# Designing a nanobody against a regulator of ribonuclease activity B domain

The target is a regulator of ribonuclease activity B domain-containing protein from the Bacteroidota/Chlorobiota group.

Target sequence: MDYNKRLLRELNARVLELININGNDYESKPIRFHFYSKDENQATNLSIELYEMGGKIKPVVKFEDRWSIVAEFNNIQIEKNDIDNFTDVMVSLAEEFDCSYDGWETEM

Starting nanobody, numbered sequentially along the chain: QVQLVESGGGSVQAGGSLRLSCAASGNVSRVNAAGWFRQGPGKEREGVASIRLRLKLLYYTDSVKGRFTISQDNAKNTIYLQMNSLKPEDTAMYFCAGVRVARDDMLNPGNYDYWGRGTQVTVSS

Predicted starting complex, target first:
Amino acid sequence: MDYNKRLLRELNARVLELININGNDYESKPIRFHFYSKDENQATNLSIELYEMGGKIKPVVKFEDRWSIVAEFNNIQIEKNDIDNFTDVMVSLAEEFDCSYDGWETEM
Amino acid sequence: QVQLVESGGGSVQAGGSLRLSCAASGNVSRVNAAGWFRQGPGKEREGVASIRLRLKLLYYTDSVKGRFTISQDNAKNTIYLQMNSLKPEDTAMYFCAGVRVARDDMLNPGNYDYWGRGTQVTVSS
Repeated sequence: MDYNKRLLRELNARVLELININGNDYESKPIRFHFYSKDENQATNLSIELYEMGGKIKPVVKFEDRWSIVAEFNNIQIEKNDIDNFTDVMVSLAEEFDCSYDGWETEM
Repeated sequence: QVQLVESGGGSVQAGGSLRLSCAASGNVSRVNAAGWFRQGPGKEREGVASIRLRLKLLYYTDSVKGRFTISQDNAKNTIYLQMNSLKPEDTAMYFCAGVRVARDDMLNPGNYDYWGRGTQVTVSS
């Protein structure tokens, strides 16, 4: 396991720990994945792929020199699913479209 | 166009096991969700188990949790349903289904576009 993937695992574990400390029931809460791109066409292409995978896509918006992509996935039971696998897929997908993966968040 | 073919159905005594297979052909790279659905005599078709293929997210109806397992073999373009501890109420025609655009309710048959012809599962007491 390379250094970047190990760091991703550690960040995922930290977020899960914070969710559990707050006592939230996250089985029914949406999970949002964040991406950036310098290229509007690639951001659009990534957003289409995420939509077809079942994501609800927020409007692709420009901040400074970058386009922001946010995909919300519902009906995900984090405790029963491997968040590390989800984030591996999202990192790989971002690379396929020459975009950057920027993490995930959920309601607390 | 995607074609789906189920196999592995049959008759078994209560408490037994069966493994269903669903082989996909055609433009399978565009299928983002797949699942197993069943229809008993005089009943509406209901979701049993489904999967978001790329994310490997698994969904089960409550009555089969802990007994049934959905899985995939991407090299063979095939999904499976391992059915353990079978009960007479599991008796139904079992269908494989797929869709290009995955939706939130993964167990709703109305959210699926491609369907197999089904395979009969009969569980005797």

Every structure and binding outcome here comes from prediction, and nothing has been measured.

## 1. Positions 30, 54 and 101

Q: What happens when the binder changes arginine 30 to histidine, arginine 54 to tryptophan and valine 101 to tyrosine?

A: The variant ranks far lower than its parent, the best design so far, and has no reliable pose. In the parent, Arg30 forms a salt bridge with target Glu52, Arg54 pairs with target Glu49 and Glu96, and Val101 rests against target Tyr51 and Glu52. Losing positive charge beside this acidic surface is a plausible cause.

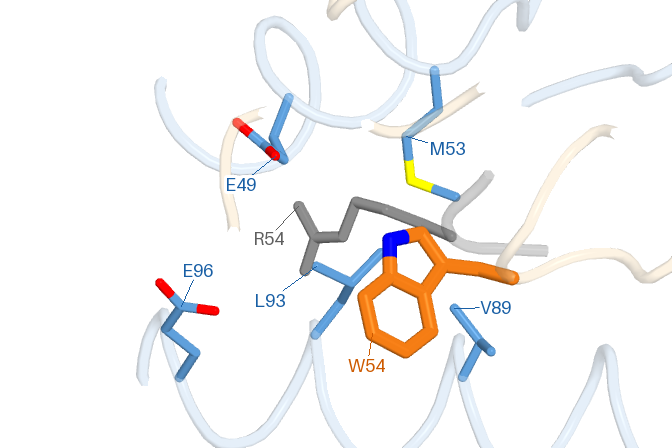
Arginine 54 to tryptophan near target Glu49, Met53 and Glu96, with the old side chain gray, the new one orange and target residues blue. These views use one predicted model apiece and draw its polar contacts as dashes; the discussion ignores those that don't recur across predictions.

## 2. Position 31

Q: Does valine 31 to isoleucine in CDR1 matter?

A: Predicted affinity is about the same, so the parent stays. Neither side chain holds a steady contact with the target, and binder Leu57 loses its contact with target Asn81 at no evident cost.

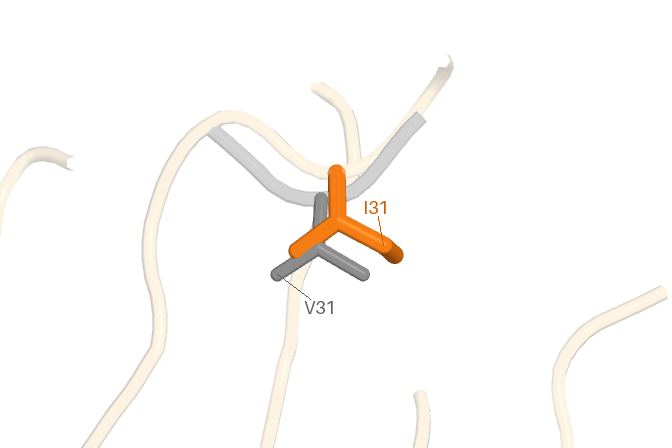
Valine 31 to isoleucine, with no target residue close enough to draw.

## 3. Positions 54, 55 and 57

Q: How does CDR2 respond to arginine 54 to tyrosine, leucine 55 to lysine and leucine 57 to phenylalanine?

A: The variant underperforms badly in silico, and its placement is uncertain. The parent's Leu55 nestles against target Met53, Phe73 and Val89, while Leu57 lies on target Ile76, Asn81 and Phe86. Lysine brings charge into a greasy patch just as Arg54's salt bridges are removed, and either could hurt.

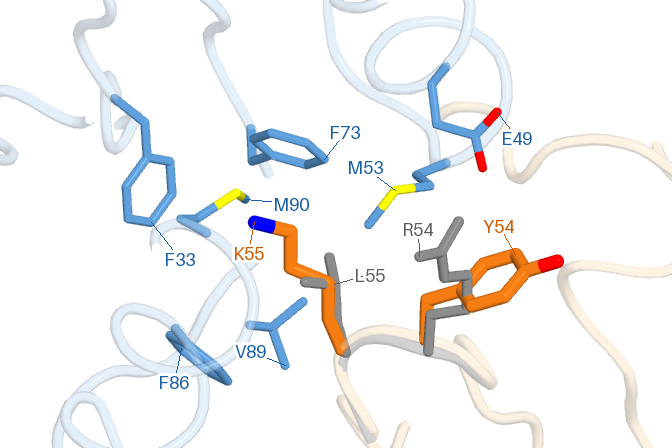
Leucine 55 to lysine and arginine 54 to tyrosine, overlaid on the parent's pose near target Glu49, Met53, Phe73 and Val89.

## 4. Position 102

Q: What does alanine 102 to histidine do in CDR3?

A: It is predicted to destabilize the complex severely. Ala102 makes a backbone-to-backbone hydrogen bond with target Glu52, whereas the variant finds no convincing pose. So close an approach probably leaves little room for a ring.

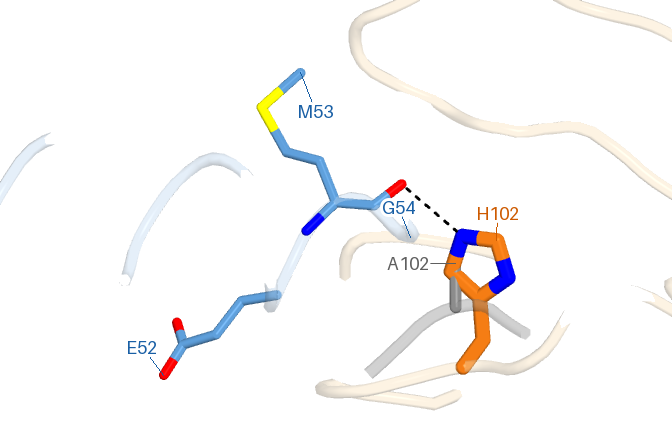
Alanine 102 to histidine beside target Glu52, Met53 and Gly54.

## 5. Positions 30, 54 and 56

Q: What about arginine 30 to asparagine, arginine 54 to leucine and lysine 56 to serine?

A: Predicted affinity is much lower, with no dependable pose. Binder Lys56 only grazes target Asn85, so suspicion falls on the arginines, whose neutral replacements cannot form salt bridges with the target's glutamates.

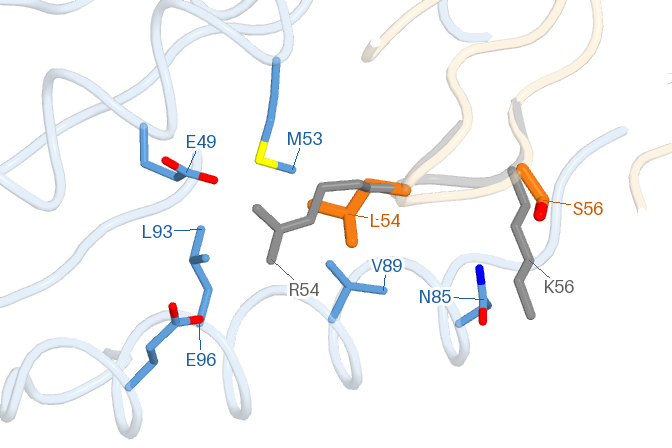
Arginine 54 to leucine and lysine 56 to serine, overlaid on the parent's pose near target Glu49, Met53, Asn85 and Glu96.

## 6. Position 54

Q: What is the effect of arginine 54 to valine alone?

A: This variant ranks far lower and cannot be placed reliably. Arginine can lay its long stem on target Met53 while its charged tip reaches target Glu49 and Glu96, and valine has neither the length nor the charge. Losing Arg54 could by itself explain the earlier variants that replace it.

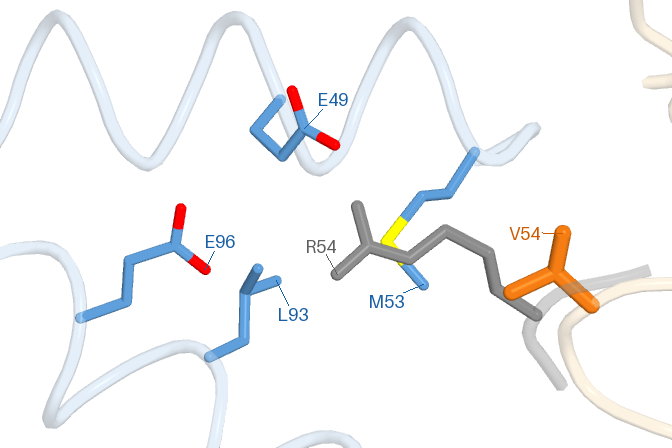
Arginine 54 to valine near target Glu49, Met53, Leu93 and Glu96.

## 7. Position 52

Q: How does arginine 52 to lysine in CDR2 fare?

A: It outperforms the parent in silico and takes its place. Binder Arg52 brushes target Met53, Gly54, Phe73 and Asn74, while lysine brushes just Met53 and Gly54. Binder Asn32 and Asp104 lose hydrogen bonds, to target Glu52 and Asn75 respectively, and Leu57 leaves target Asn81. The contacts do not explain the gain, though a slimmer tip may fit more easily.

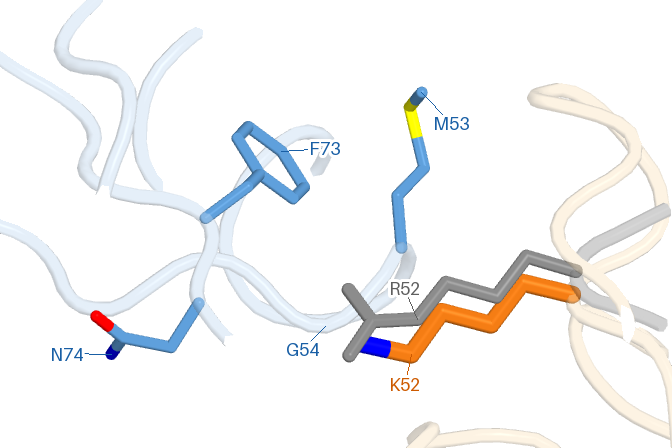
Arginine 52 to lysine near target Met53, Gly54, Phe73 and Asn74.

## 8. Position 32

Q: With Lys52 carried forward, what follows from asparagine 32 to threonine?

A: Predicted affinity is far lower, and no clear pose emerges. Asn32 in CDR1 sits against target Glu52 and Met53 at the end of a helix. Threonine is also small and polar but branches near the backbone, which suggests that exact shape matters here.

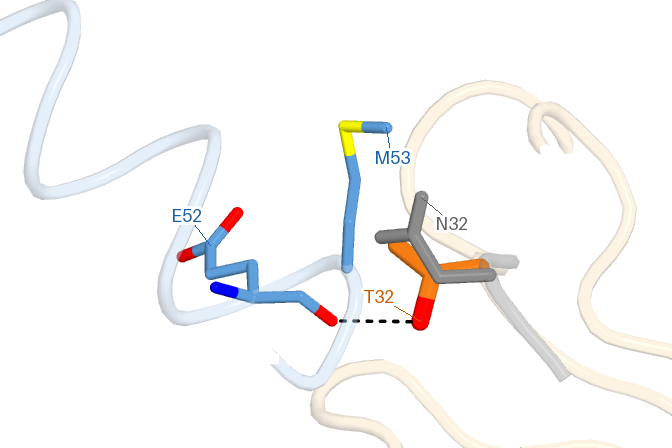
Asparagine 32 to threonine beside target Glu52 and Met53.

## 9. Positions 30, 56 and 101

Q: What comes of arginine 30 to isoleucine, lysine 56 to isoleucine and valine 101 to isoleucine?

A: The variant ranks lower. Binder Ile56 still skims target Asn85, and Ile101 keeps valine's contacts with target Tyr51 and Glu52. Ile30, however, gives up the salt bridges that Arg30 makes with target Glu49 and Glu52 in this parent, making it the likeliest cause.

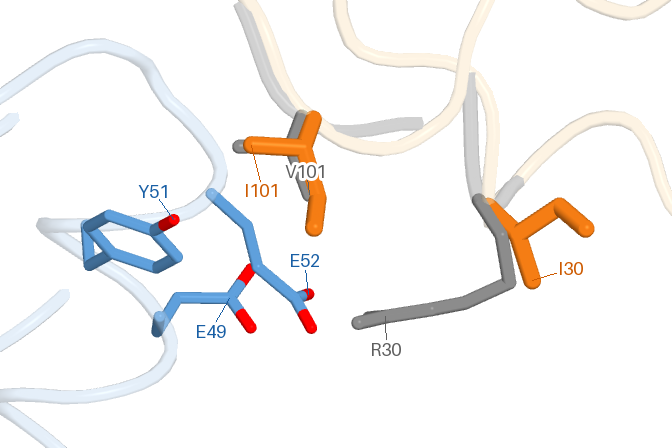
Valine 101 to isoleucine and arginine 30 to isoleucine near target Glu49, Tyr51 and Glu52.

## 10. Position 57

Q: What does leucine 57 to proline do?

A: The mutation is predicted to destabilize the complex. Leucine covers target Ile76 and Phe86, whereas the shorter proline only grazes Asn75 and Ile76. Binder Tyr59 now leans on target Asn75, apparently too little to replace the hydrophobic packing.

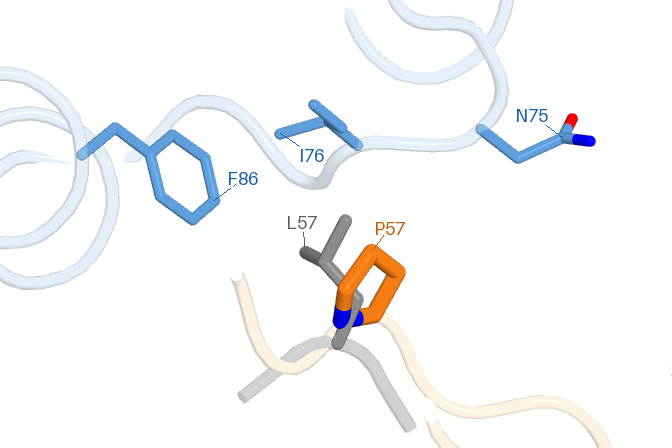
Leucine 57 to proline near target Asn75, Ile76 and Phe86.

## 11. Positions 30, 54 and 104

Q: How do arginine 30 to tyrosine, arginine 54 to tyrosine and aspartate 104 to glutamate combine?

A: They underperform heavily in silico, leaving the pose unresolved. Glutamate keeps the charge with which Asp104 pairs with target Lys56, but the tyrosines cannot form the arginines' salt bridges to target Glu49 and Glu52. The loss of Arg54 may well suffice.

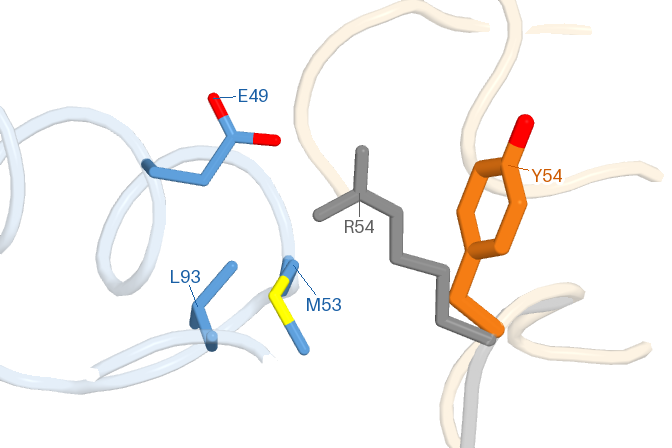
Arginine 54 to tyrosine, overlaid on the parent's pose near target Glu49, Met53 and Leu93.

## 12. Positions 29, 52 and 108

Q: What about serine 29 to arginine, lysine 52 to methionine and asparagine 108 to aspartate?

A: Predicted affinity is probably lower, so the parent stays. Binder positions 29 and 108 make no lasting target contact before or after. Met52 settles against target Gly54, which lysine only brushes, so the contacts offer no clear reason for a decline.

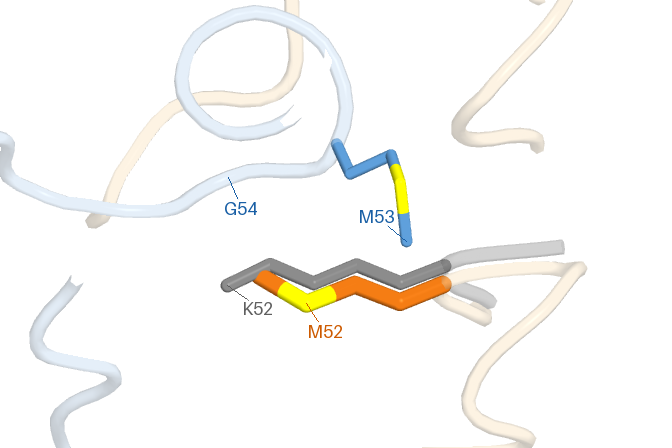
Lysine 52 to methionine near target Met53 and Gly54.

## 13. Position 104

Q: What is the effect of aspartate 104 to asparagine?

A: The variant ranks lower. Asp104 in CDR3 forms a salt bridge with Lys56 on a target loop, while asparagine holds no steady contact. The side chains are nearly the same shape, so the negative charge appears to be what counts.

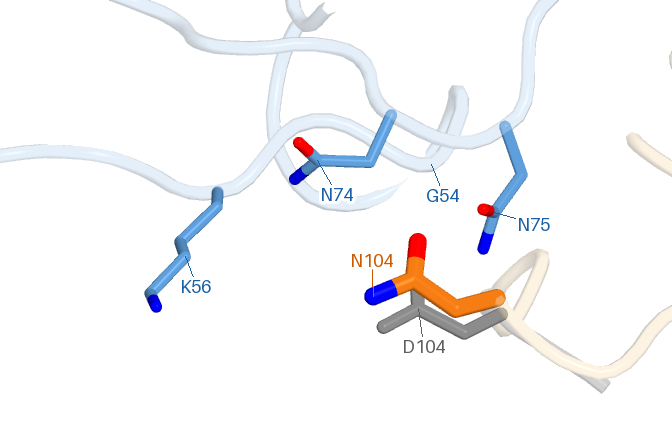
Aspartate 104 to asparagine near target Gly54, Lys56, Asn74 and Asn75.

## 14. Positions 30, 54 and 102

Q: What results from arginine 30 to isoleucine, arginine 54 to valine and alanine 102 to tyrosine?

A: Predicted affinity is much lower, and no trustworthy pose remains. The mutations remove salt bridges to target Glu49 and Glu52 and put a ring where the binder's backbone meets Glu52. Valine at 54 and a ring at 102 have each been damaging alone, so both may contribute.

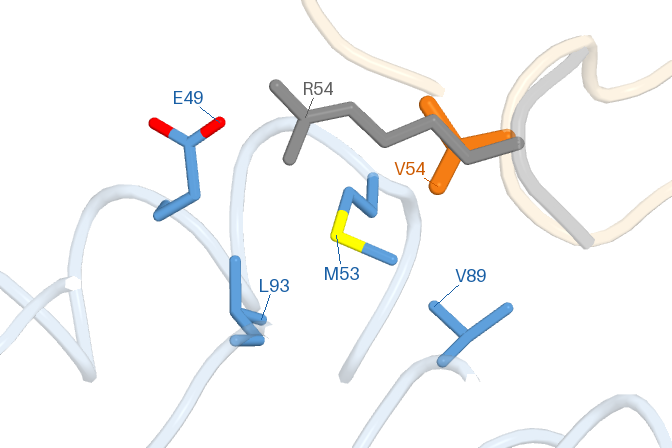
Arginine 54 to valine, overlaid on the parent's pose near target Glu49, Met53 and Val89.

## 15. Positions 55, 100 and 104

Q: How do leucine 55 to tyrosine, arginine 100 to methionine and aspartate 104 to glutamine fare?

A: Together they are predicted to destabilize the complex greatly, with no settled pose. Tyrosine may be too large for Leu55's place among target Met53, Phe73, Phe86 and Val89. Arg100's salt bridge to target Glu52 and Asp104's to target Lys56 are also removed, so the blame cannot be apportioned.

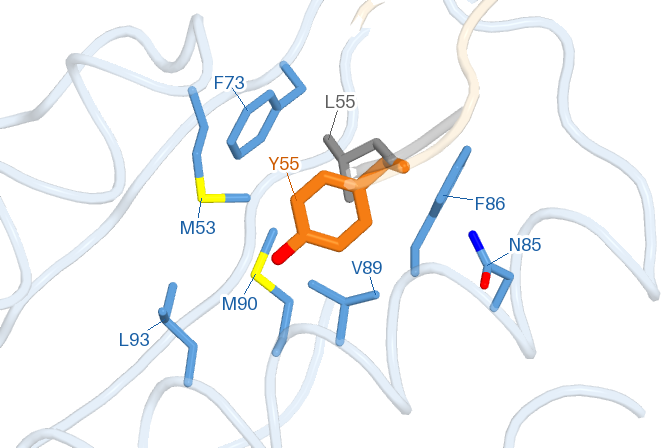
Leucine 55 to tyrosine, overlaid on the parent's pose near target Met53, Phe73, Phe86 and Val89.

## 16. Positions 28, 34 and 99

Q: What happens with valine 28 to isoleucine, alanine 34 to methionine and valine 99 to alanine?

A: Predicted affinity is higher, and this variant becomes the parent. None of these positions steadily touches the target before or after, but binder Arg103 gains a hydrogen bond to target Tyr51. The mutations may adjust how CDR1 and CDR3 sit, though none can be credited individually.

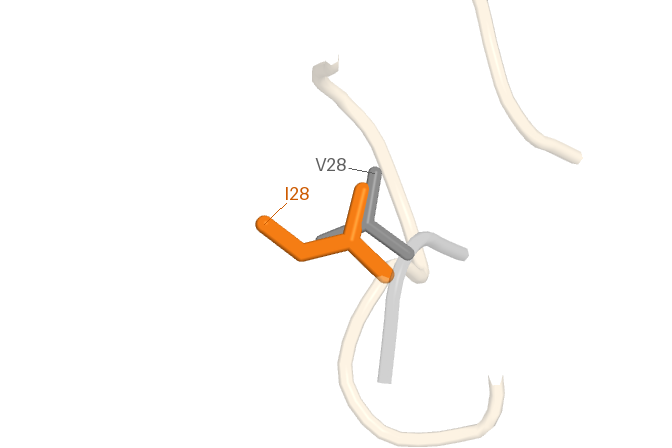
Valine 28 to isoleucine, with no target residue near enough to show.

## 17. Positions 34, 52 and 103

Q: From this parent, what do methionine 34 to alanine, lysine 52 to arginine and arginine 103 to glutamate do?

A: The variant underperforms in silico. Binder Glu103 lacks arginine's hydrogen bond to target Tyr51, and Leu55 slips off target Met90. New hydrogen bonds, from binder Arg52 to the backbone of target Met53 and from Leu55's backbone to target Asn85, seem not to compensate. The reversions at 34 and 52 may also contribute, although position 34 still has no steady target contact.

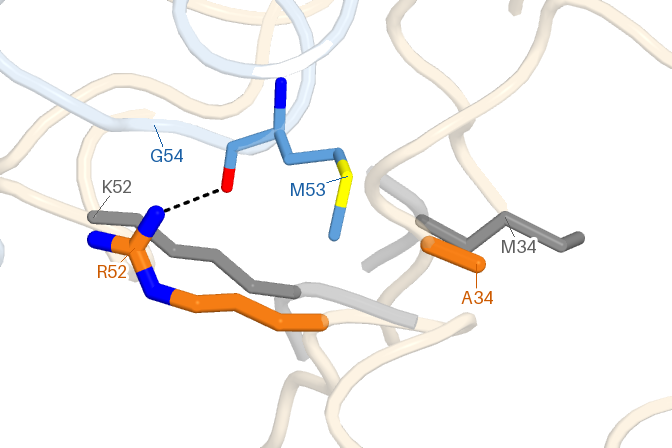
Lysine 52 to arginine and methionine 34 to alanine, with target Met53 and Gly54.

## 18. Position 32

Q: What does asparagine 32 to arginine do?

A: It ranks far lower. Arg32 makes salt bridges with target Glu49 and Glu52, while binder Arg54 gains one with target Glu96 and Ala102 meets target Met53. Yet position 32 loses its own contact with Met53, and Leu55 leaves target Met90. As with threonine, asparagine's particular fit may be lost, and extra salt bridges do not make up for it.

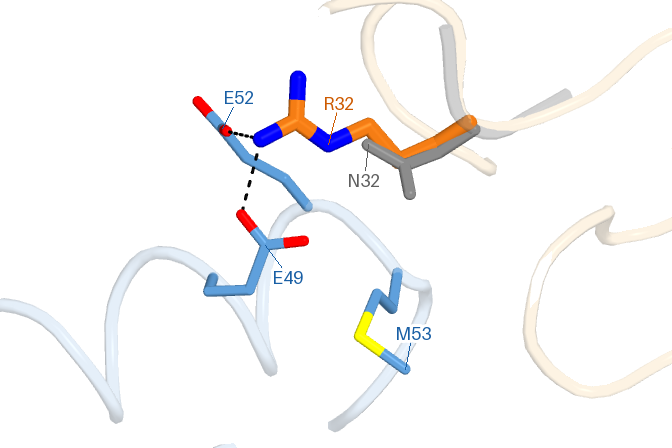
Asparagine 32 to arginine near target Glu49, Glu52 and Met53.

## 19. Positions 32, 57 and 104

Q: What follows from asparagine 32 to serine, leucine 57 to glycine and aspartate 104 to glycine?

A: Predicted affinity is far lower, with no credible pose. The mutations trim away side chains that meet target Glu52 and Met53, Ile76 and Phe86, and Lys56, respectively. Each position has already proved sensitive alone, so the damage is probably shared.

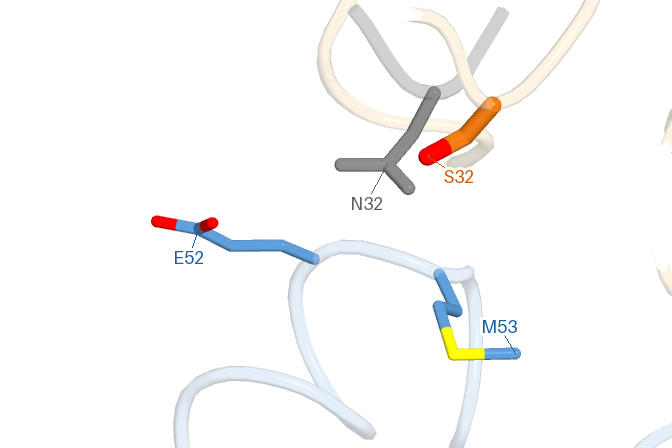
Asparagine 32 to serine beside target Glu52 and Met53.

## What this target wants from a binder

The best design is variant 16, carrying arginine 52 to lysine, valine 28 to isoleucine, alanine 34 to methionine and valine 99 to alanine. It ranks far higher than the start, and its interface is predicted with moderate confidence.

Final sequence: QVQLVESGGGSVQAGGSLRLSCAASGNISRVNAMGWFRQGPGKEREGVASIKLRLKLLYYTDSVKGRFTISQDNAKNTIYLQMNSLKPEDTAMYFCAGARVARDDMLNPGNYDYWGRGTQVTVSS

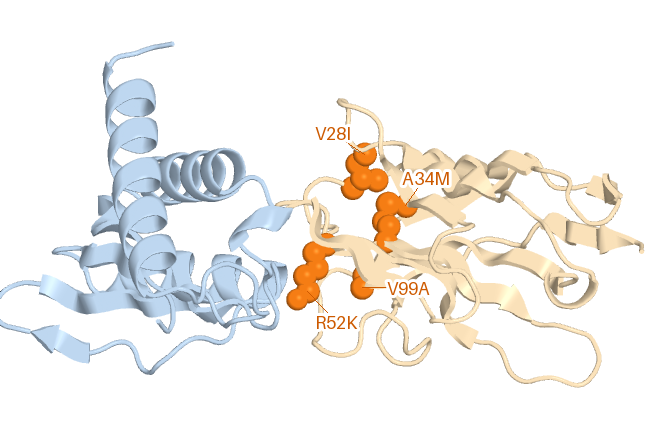
The final complex, with the target pale blue, the binder pale orange and side chains that differ from the start as orange spheres.

The predictions favor arginines facing the target's acidic helix: binder Arg54 at Glu49 and, less directly tested, Arg30 and Arg100 at Glu52. They also favor an acidic side chain at binder position 104, opposite target Lys56.

Hydrophobic contact comes from binder Leu55 against target Met53, Phe73, Phe86, Val89 and Met90, and from Leu57 against Ile76 and Phe86. Binder Val101 and Arg103 engage target Tyr51. Near target Glu52 and Met53, the predictions prefer asparagine at binder position 32, lysine over arginine at 52 and a small alanine at 102.

They argue against neutralizing the existing salt bridges, shortening Leu57, putting a ring at 102 or replacing Asn32, even to add charge pairs. The predicted gains come from keeping these anchors and changing residues that touch the target lightly or not at all.